Researcher: The target is a DUF4440 domain-containing protein from Bacteroidota: MKKTIYLYAFLGLFTACVQAQSNTDKKNIETGVGALYAAMVARDGAALQKLTDDKLTYGHSSGTLENKEEYIEAVLKGPFDFFSILPEDQTIAISGDVGIVRHIFVAKGTNDGKDADVRIGVMMTWQKKNNEWRLLARQAYKLM

The starting nanobody, numbered sequentially, is: EVQLVESGGGLVQAGGSLRLSCVASGIDLSKYQNAWYRQPPGNERDWVATIVETTTLYADSVKGRFTVSRDNAKNTLYLQMNSLEPEDTATYYCWDSRSKIWGQGTLVTVSS

Predicted starting complex, target first:
């Protein structure tokens, strides 16, 4: 009887620790997504370098695929100038050192100086290495 | 004409607090991304904090000590700076993503 009670208490403490780490990982990824989009709006190349893995693949809804250097170049020098980028209806699933993010990418800005709004679906893979989360893959897709 | 005017800088002892303001005219800050940057003496301008809608983001060096906020009725961006350190000494600038302009800056000096 007493040993069974101690076992349940020990398991409860272990479960609470695991849940706390998962909540921390989700919060860190949420912050990372926000930081990534803020850096895209500000055309902040140093921040984009820090937030993305060297093996990044960045897929557009057009089917164009960019590596890390191509993605950052497109943000810094491309024709789309963002005023805001926000994730809507975001979900984050943690599996060990991998985070899967899904949201609607909602952006306002200009394309070659003309006002443009963007609303597309996004899936991201984030990976924790050396206790830091970085974007490993992103795929956009058109909404019906 | 868009203008951003920072104020609230000054001399403060280490461990102290200051609140910076950035009043905007000619643009509605609430619709865009706004940020604080700082330029330490003899150094490049560094990002400090960003607000877009209700999302706030901070540089690691200020996280937990600084809070960015916005009063949309007053069209004003704020930076509450607590637990100030000598390394926080810099000219602080606000920035707006629509206009892409900078304010004039306000000097913060943190003495040990």
């Amino acid at each position: 009887m007493k040993k069974t009670i101690y076992l349940y208490a020990f398991l409860g403490l272990f479960t609470a620790c695991v849940q706390a780490q998962s909540n921390t990982d989700k919060k860190n990824i949420e912050t990372g997504v926000g930081a990534l989009y803020a850096a895209m709006v500000a055309r902040d190349g140093a921040a984009l370098q820090k937030l993305t893995d060297d093996k990044l693949t960045y897929g557009h809804s057009s089917g164009t695929l960019e590596n890390k250097e191509e993605y950052i170049e497109a943000v810094l020098k491309g024709p789309f100038d963002f005023f805001s980028i926000l994730p809507e209806d975001q979900t984050i699933a943690i599996s060990g050192d991998v985070g899967i993010v899904r949201h609607i990418f909602v952006a306002k800005g200009t394309n070659d100086g003309k006002d443009a709004d963007v609303r597309i679906g996004v899936m991201m893979t984030w990976q924790k290495k050396n206790n830091e989360w970085r974007l490993l893959a992103r795929q956009a897709y058109k909404l019906m | 004409e868009v203008q951003l005017v920072e104020s609230g800088g000054g001399l403060v002892q280490a461990g102290g607090s200051l609140r910076l303001s950035c009043v905007a005219s000619g643009i509605d800050l609430s619709k865009y991304q706004n940020a604080w940057y700082r330029q330490p003496p003899g150094n490049e301008r560094d990002w400090v904090a960003t607000i877009v809608e209700t999302t706030t983001l901070y540089a690691d060096s200020v996280k937990g000590r600084f809070t960015v906020s916005r009063d949309n009725a007053k069209n004003t961006l704020y930076l509450q700076m607590n637990s100030l350190e000598p390394e926080d000494t810099a000219t602080y600038y606000c920035w707006d993503s629509r206009s892409k302009i900078w304010g004039q800056g306000t000097l913060v000096t943190v003495s040990s």

Modeller: All structures and binding changes here are computed, not measured.

Researcher: The binder's Val52 touches target Leu86, its Leu57 meets target Gly34 and Ala35, and its Arg98 lies against target Phe83. Would Val52Thr, Leu57Ala and Arg98Leu leave binding unaffected?

Modeller: No, predicted binding drops sharply, with no reliable placement on the target. Losing nonpolar surface at binder positions 52 and 57 may contribute.

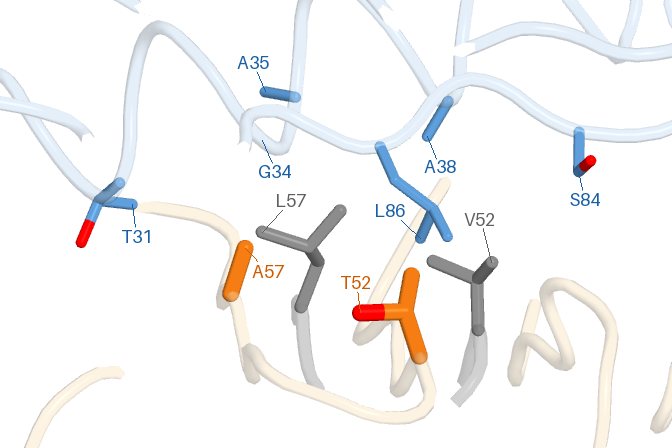
Leu57Ala and Val52Thr near target Gly34, Ala35 and Leu86, with old side chains gray, new ones orange and target residues blue. Only one of the repeated predictions is pictured each time, with dashes for its possible hydrogen bonds; the description keeps to bonds found in a majority of the models.

Researcher: Thr55 has no steady partner, while Leu57 rests on the target's helix. Does Thr55Ala with Leu57Phe bind less or more avidly?

Modeller: More avidly, as modelled, so this becomes the parent. The binder shifts: Phe57 spans target Gly34, Leu86 and Pro87, Ala55 grazes Leu86, and Gln33 now hydrogen-bonds to the backbone of target Ile85 instead of Ala38. A broad ring plausibly suits this nonpolar patch between helix and strand.

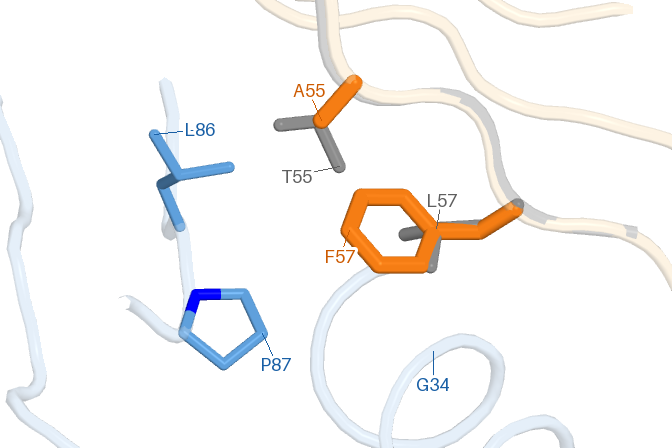
Leu57Phe and Thr55Ala by target Gly34, Leu86 and Pro87, with the old binder overlaid on the new pose.

Researcher: Are Phe57Pro and Arg98Lys likely to be harmful? They replace that ring and a contact with target Phe83.

Modeller: Yes, the predicted loss is large. Lys98 still meets Phe83, but Pro57 reaches only target Gly34. Proline probably leaves the patch underfilled and may strain the backbone.

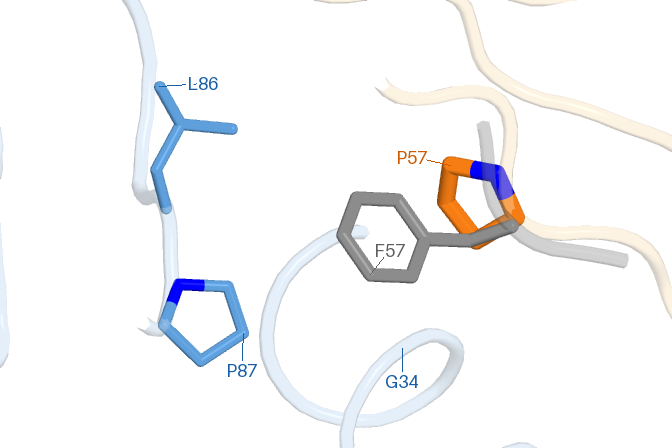
Phe57Pro beside target Gly34, Leu86 and Pro87.

Researcher: Binder Tyr32 and Ser97 touch target Phe83, with Ser97 hydrogen-bonding to its backbone. Lys100 bonds to the backbone of target Val41 and Phe82 and salt-bridges Asp81. Would I regret ordering Tyr32Trp, Ser97Arg and Lys100Tyr?

Modeller: Probably, since predicted binding gets much worse. No dependable pose emerges. Tyrosine cannot supply the charge Asp81 pairs with, and the other larger side chains may crowd Phe83.

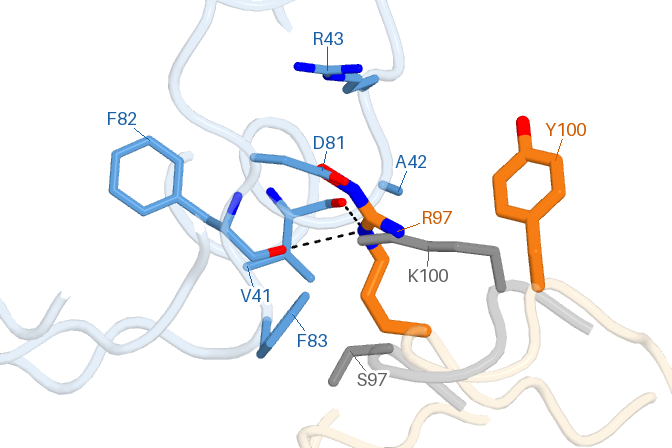
Ser97Arg and Lys100Tyr near target Val41, Asp81, Phe82 and Phe83.

Researcher: Gln33 touches target Val41 and Ser84 besides bonding to Ile85. How would Gln33Asn change engagement, with Ser97Ile and Lys100Leu replacing the same polar anchors?

Modeller: It greatly weakens predicted engagement, leaving the placement uncertain. Isoleucine and leucine side chains cannot hydrogen-bond, and asparagine has less reach than glutamine. Any of these could matter.

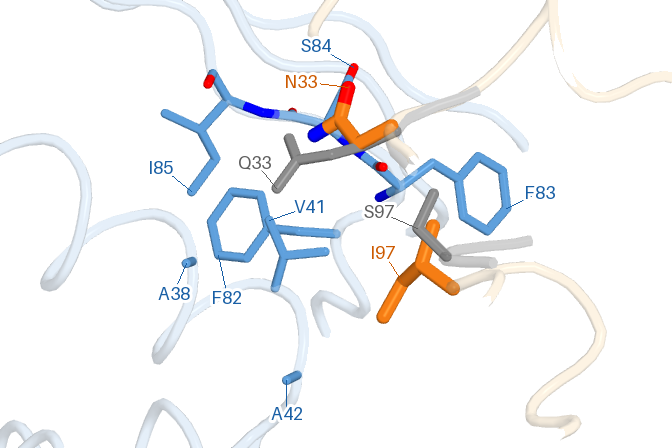
Gln33Asn and Ser97Ile near target Val41, Phe83 and Ile85, overlaid on the parent's pose.

Researcher: Val52 skims target Ser84, Ile85 and Leu86, and Phe57 covers the Leu86 and Pro87 patch. Would Val52Ile with Phe57Val leave binding unchanged?

Modeller: No, computed binding falls steeply. Ile52 contacts Leu86, but Val57 keeps only target Gly34. The binder also loses hydrogen bonds from Gln33 to target Ile85 and from Asp60 to target Thr31. Like proline, valine seems too short for the patch.

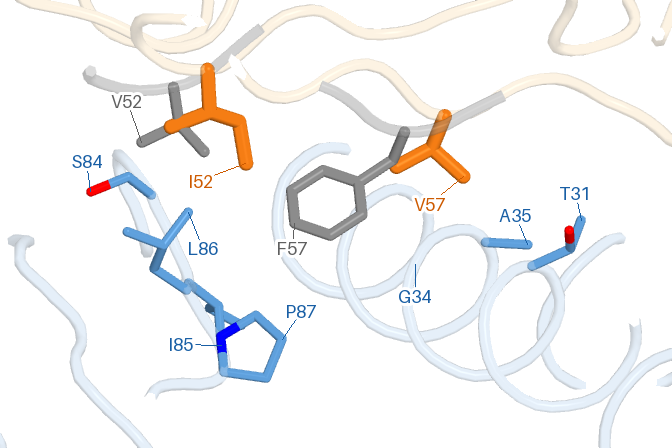
Phe57Val and Val52Ile near target Gly34, Leu86 and Pro87.

Researcher: Ala59 brushes target Thr31, Arg98 touches target Phe83, and Lys100 pairs with target Asp81. Is the Ala59Trp, Arg98Thr, Lys100Arg variant less or more avid?

Modeller: More avid in the prediction, making it the new parent. Trp59 settles against Thr31, though binder Asp60 loses its hold there, and Thr98 retains Phe83. Arg100 preserves the salt bridge and backbone bonds, despite approaching the like-charged target Arg43. Binder Tyr32 also reaches target Lys108. Tryptophan's added surface may help, but the substitutions aren't separated.

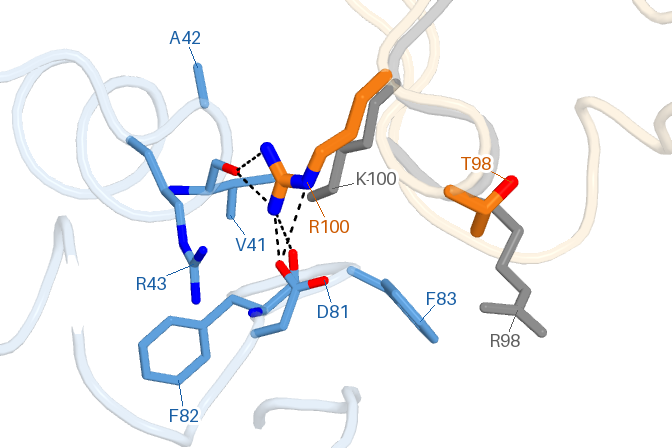
Lys100Arg and Arg98Thr near target Arg43, Asp81 and Phe83.

Researcher: Gln33 bonds to target Ile85, while Ala55 and Tyr58 only graze target Leu86 and Thr31, respectively. Are Gln33Met, Ala55Thr and Tyr58Arg likely to hurt?

Modeller: No, they are predicted to help, and all carry forward. Met33 nestles against target Ala38 and Val41 and forms a backbone-to-backbone hydrogen bond with Phe83. Thr55 and Arg58 have no steady partners. Binder Glu53 gains a hydrogen bond to target Ser84 and a salt bridge to Lys108, while Trp59 leaves Thr31. Flexible, nonpolar methionine may suit the helix face better than glutamine.

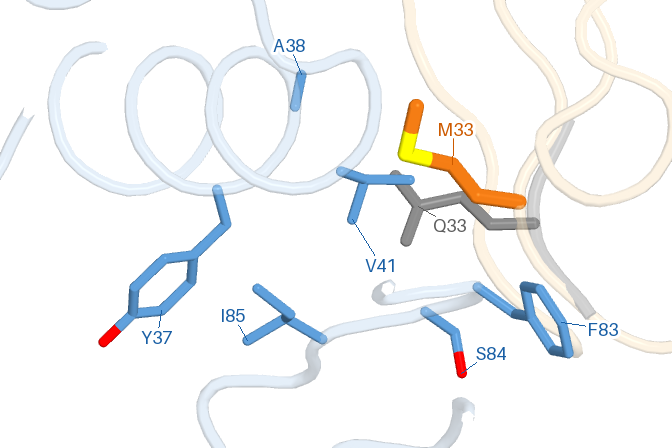
Gln33Met among target Ala38, Val41, Phe83 and Ile85.

Researcher: Tyr32 now touches target Phe83, Ser84 and Lys108, Trp95 covers target Val41 and Ala42, and Ser97 bonds to Phe83. Would I regret Tyr32Met, Trp95Phe and Ser97Arg?

Modeller: Probably, as modelled binding is far poorer, with no trustworthy pose. Losing aromatic surface while enlarging a small hydrogen-bonding residue could spoil the fit on both helix and strand.

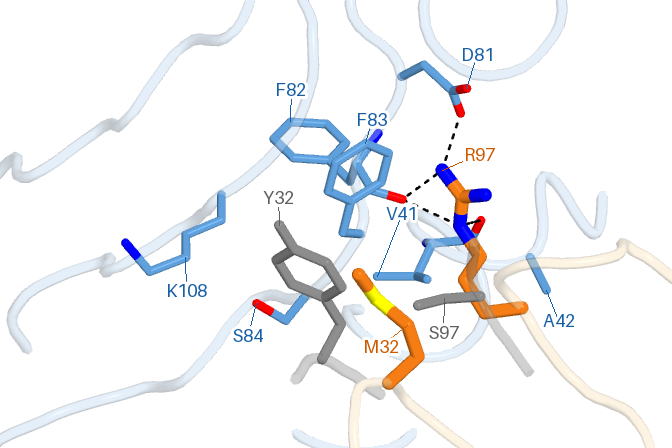
Ser97Arg and Tyr32Met near target Phe83, Ser84 and Lys108.

Researcher: How would Tyr32Arg and Arg100Lys change engagement? They replace that same tyrosine and the partner of target Asp81.

Modeller: They weaken it severely in the model. Lys100 keeps the salt bridge and backbone bonds, but Arg32 finds no steady contact. Hydrogen bonds from Met33 to target Phe83 and Glu53 to target Ser84 disappear. Since lysine served in earlier parents, I suspect Arg32, which trades a ring for a positive charge near target Lys108.

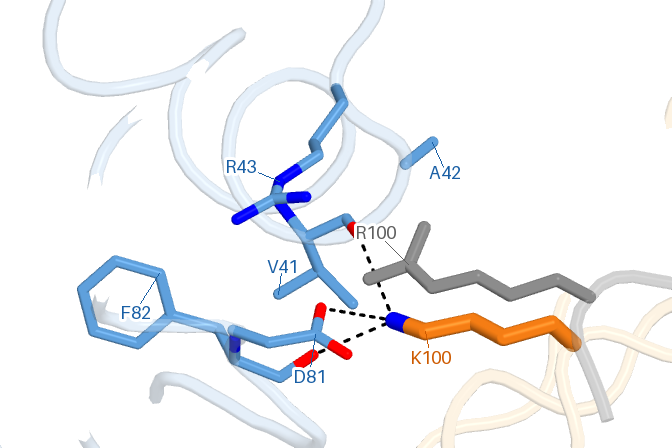
Arg100Lys near target Val41, Arg43, Asp81 and Phe82.

Researcher: Met33 sits against target Ala38 and Val41, and Trp59 now against target Gly34 and Pro87. Would reverting with Met33Gln and Trp59Ala leave binding unaffected?

Modeller: No, it is expected to drop. Gln33 regains its bond to target Ile85, but Ala59 merely skims Thr31, and binder Glu53 loses its bonds to target Ser84 and Lys108. Those bonds arrived with methionine and leave with it, suggesting it helps position the binder, though the missing tryptophan may count too.

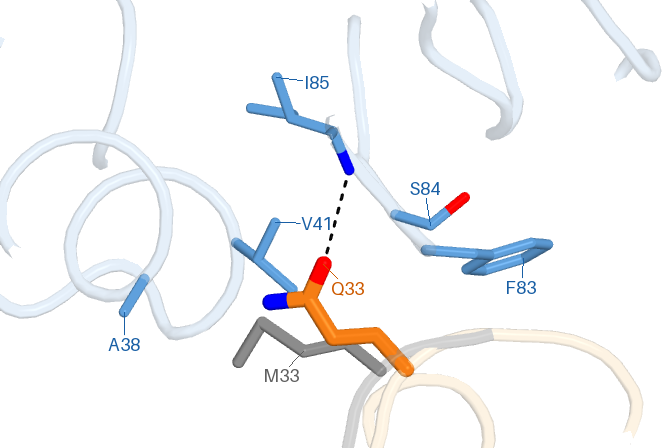
Met33Gln among target Ala38, Val41, Phe83 and Ile85.

Researcher: Val52 contacts target Ser84 and Leu86, Tyr32 lies along the same strand, and Trp59 meets target Gly34 and Pro87. Would Tyr32Asn, Val52Trp and Trp59His bind less or more avidly?

Modeller: Much less avidly, by prediction. The binder has no convincing placement. Two large rings give way to smaller polar groups, and tryptophan may overfill valine's space.

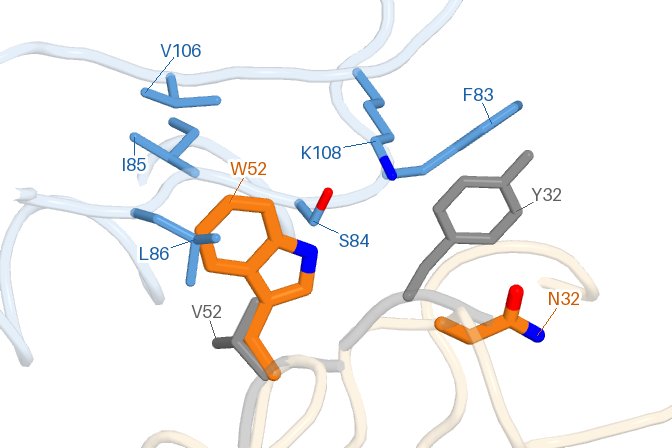
Val52Trp and Tyr32Asn near target Phe83, Ser84 and Leu86, overlaid on the parent's pose.

Researcher: Are Met33Trp and Glu53Gln likely to be harmful? Met33 fits against target Ala38 and Val41, and Glu53 bonds to target Ser84 and Lys108.

Modeller: Yes, the predicted penalty is heavy, and the pose is unresolved. Rigid tryptophan may not fit between helix and strand, and neutral glutamine cannot form the salt bridge.

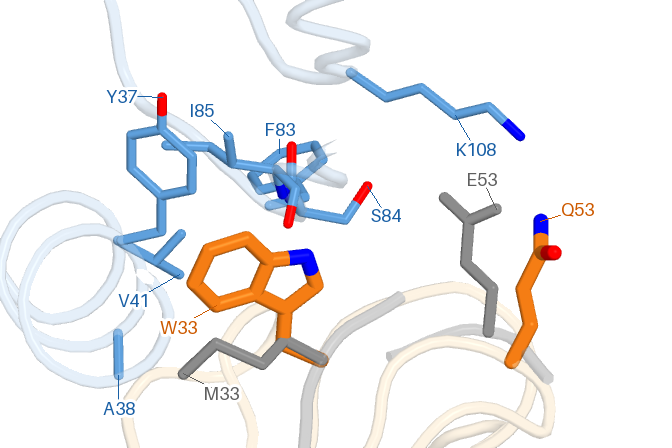
Met33Trp and Glu53Gln near target Ala38, Val41, Ser84 and Lys108, overlaid on the parent's pose.

Researcher: Phe57 now lies across target Leu86, Pro87 and Glu88, and Ser97 holds the backbone of target Phe83. Would I regret Phe57Tyr with Ser97Arg?

Modeller: Probably, because computed binding worsens. Tyr57 keeps Leu86 and Pro87, while Arg97 salt-bridges target Asp81 and bonds to the Phe82 backbone. However, Met33 and Thr98 lose contacts with target Phe83, and Arg100 loses its bond to target Val41. Arg97 may be competing for a site Arg100 already serves.

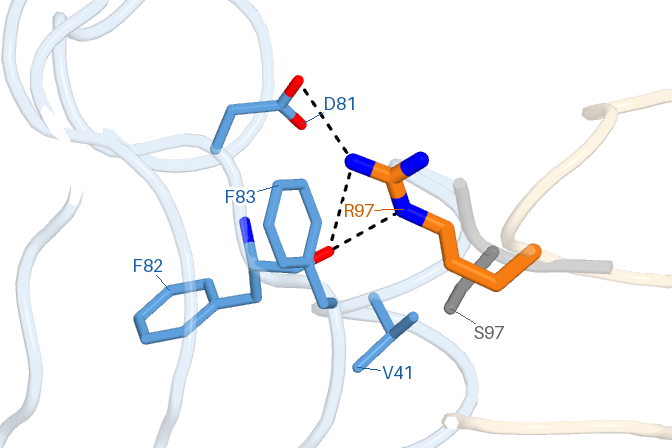
Ser97Arg beside target Val41, Asp81, Phe82 and Phe83.

Researcher: Tyr32 and Thr98 both touch target Phe83, and Arg100 pairs with target Asp81. How would Tyr32His, Thr98Leu and Arg100Tyr change engagement?

Modeller: Predicted engagement becomes far weaker, without a credible pose. The charge facing Asp81 is gone and the ring beside Phe83 is smaller, so either could contribute.

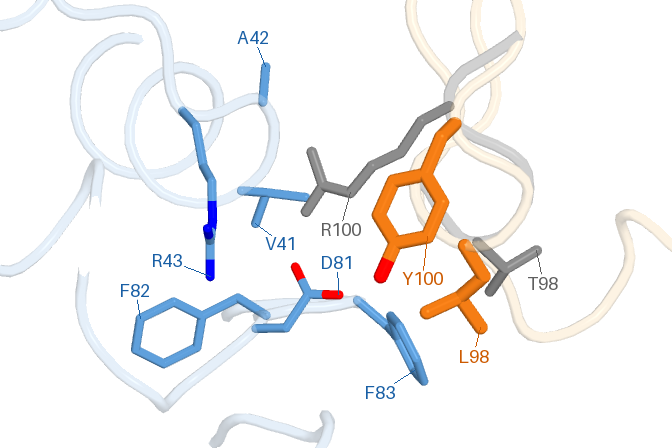
Arg100Tyr and Thr98Leu near target Asp81, Phe82 and Phe83, overlaid on the parent's pose.

Researcher: Which design is best overall?

Modeller: The last parent, predicted to bind far better than the start through a confidently modelled interface. It carries Gln33Met, Leu57Phe, Tyr58Arg, Ala59Trp, Arg98Thr and Lys100Arg: EVQLVESGGGLVQAGGSLRLSCVASGIDLSKYMNAWYRQPPGNERDWVATIVETTTFRWDSVKGRFTVSRDNAKNTLYLQMNSLEPEDTATYYCWDSTSRIWGQGTLVTVSS

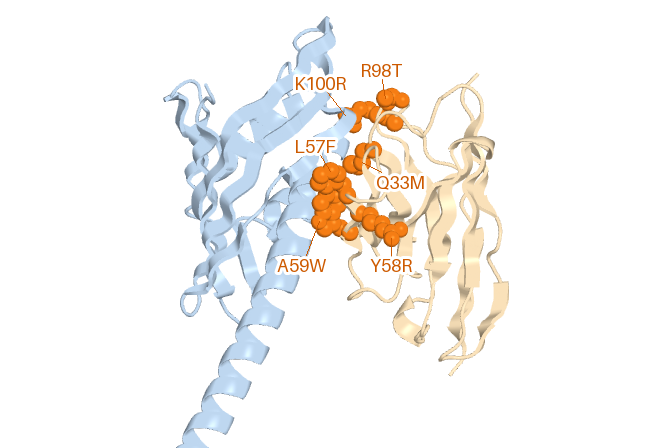
The final complex, with the target pale blue, the binder pale orange and side chains that differ from the start as orange spheres.

Researcher: What does this target want from a binder?

Modeller: The predictions favor nonpolar coverage of its helix and neighboring strand, secured by polar anchors. Binder Met33, Trp47 and Trp95 cover target Ala35, Ala38, Val41 and Ala42. Large rings at binder positions 57 and 59 cover target Leu86, Pro87 and Gly34, with compact Val52 alongside. Tyr32, Thr98 and the small, hydrogen-bonding Ser97 surround target Phe83. Complementary charges complete the interface: Glu53 for target Lys108, and arginine or lysine at 100 for target Asp81 and nearby backbone carbonyls.

The predictions disfavor short side chains at 57, bulk at 97, tryptophan at 33 or 52, losing either charge, and replacing Tyr32. Every variant combines substitutions, so these preferences for individual positions remain inferences.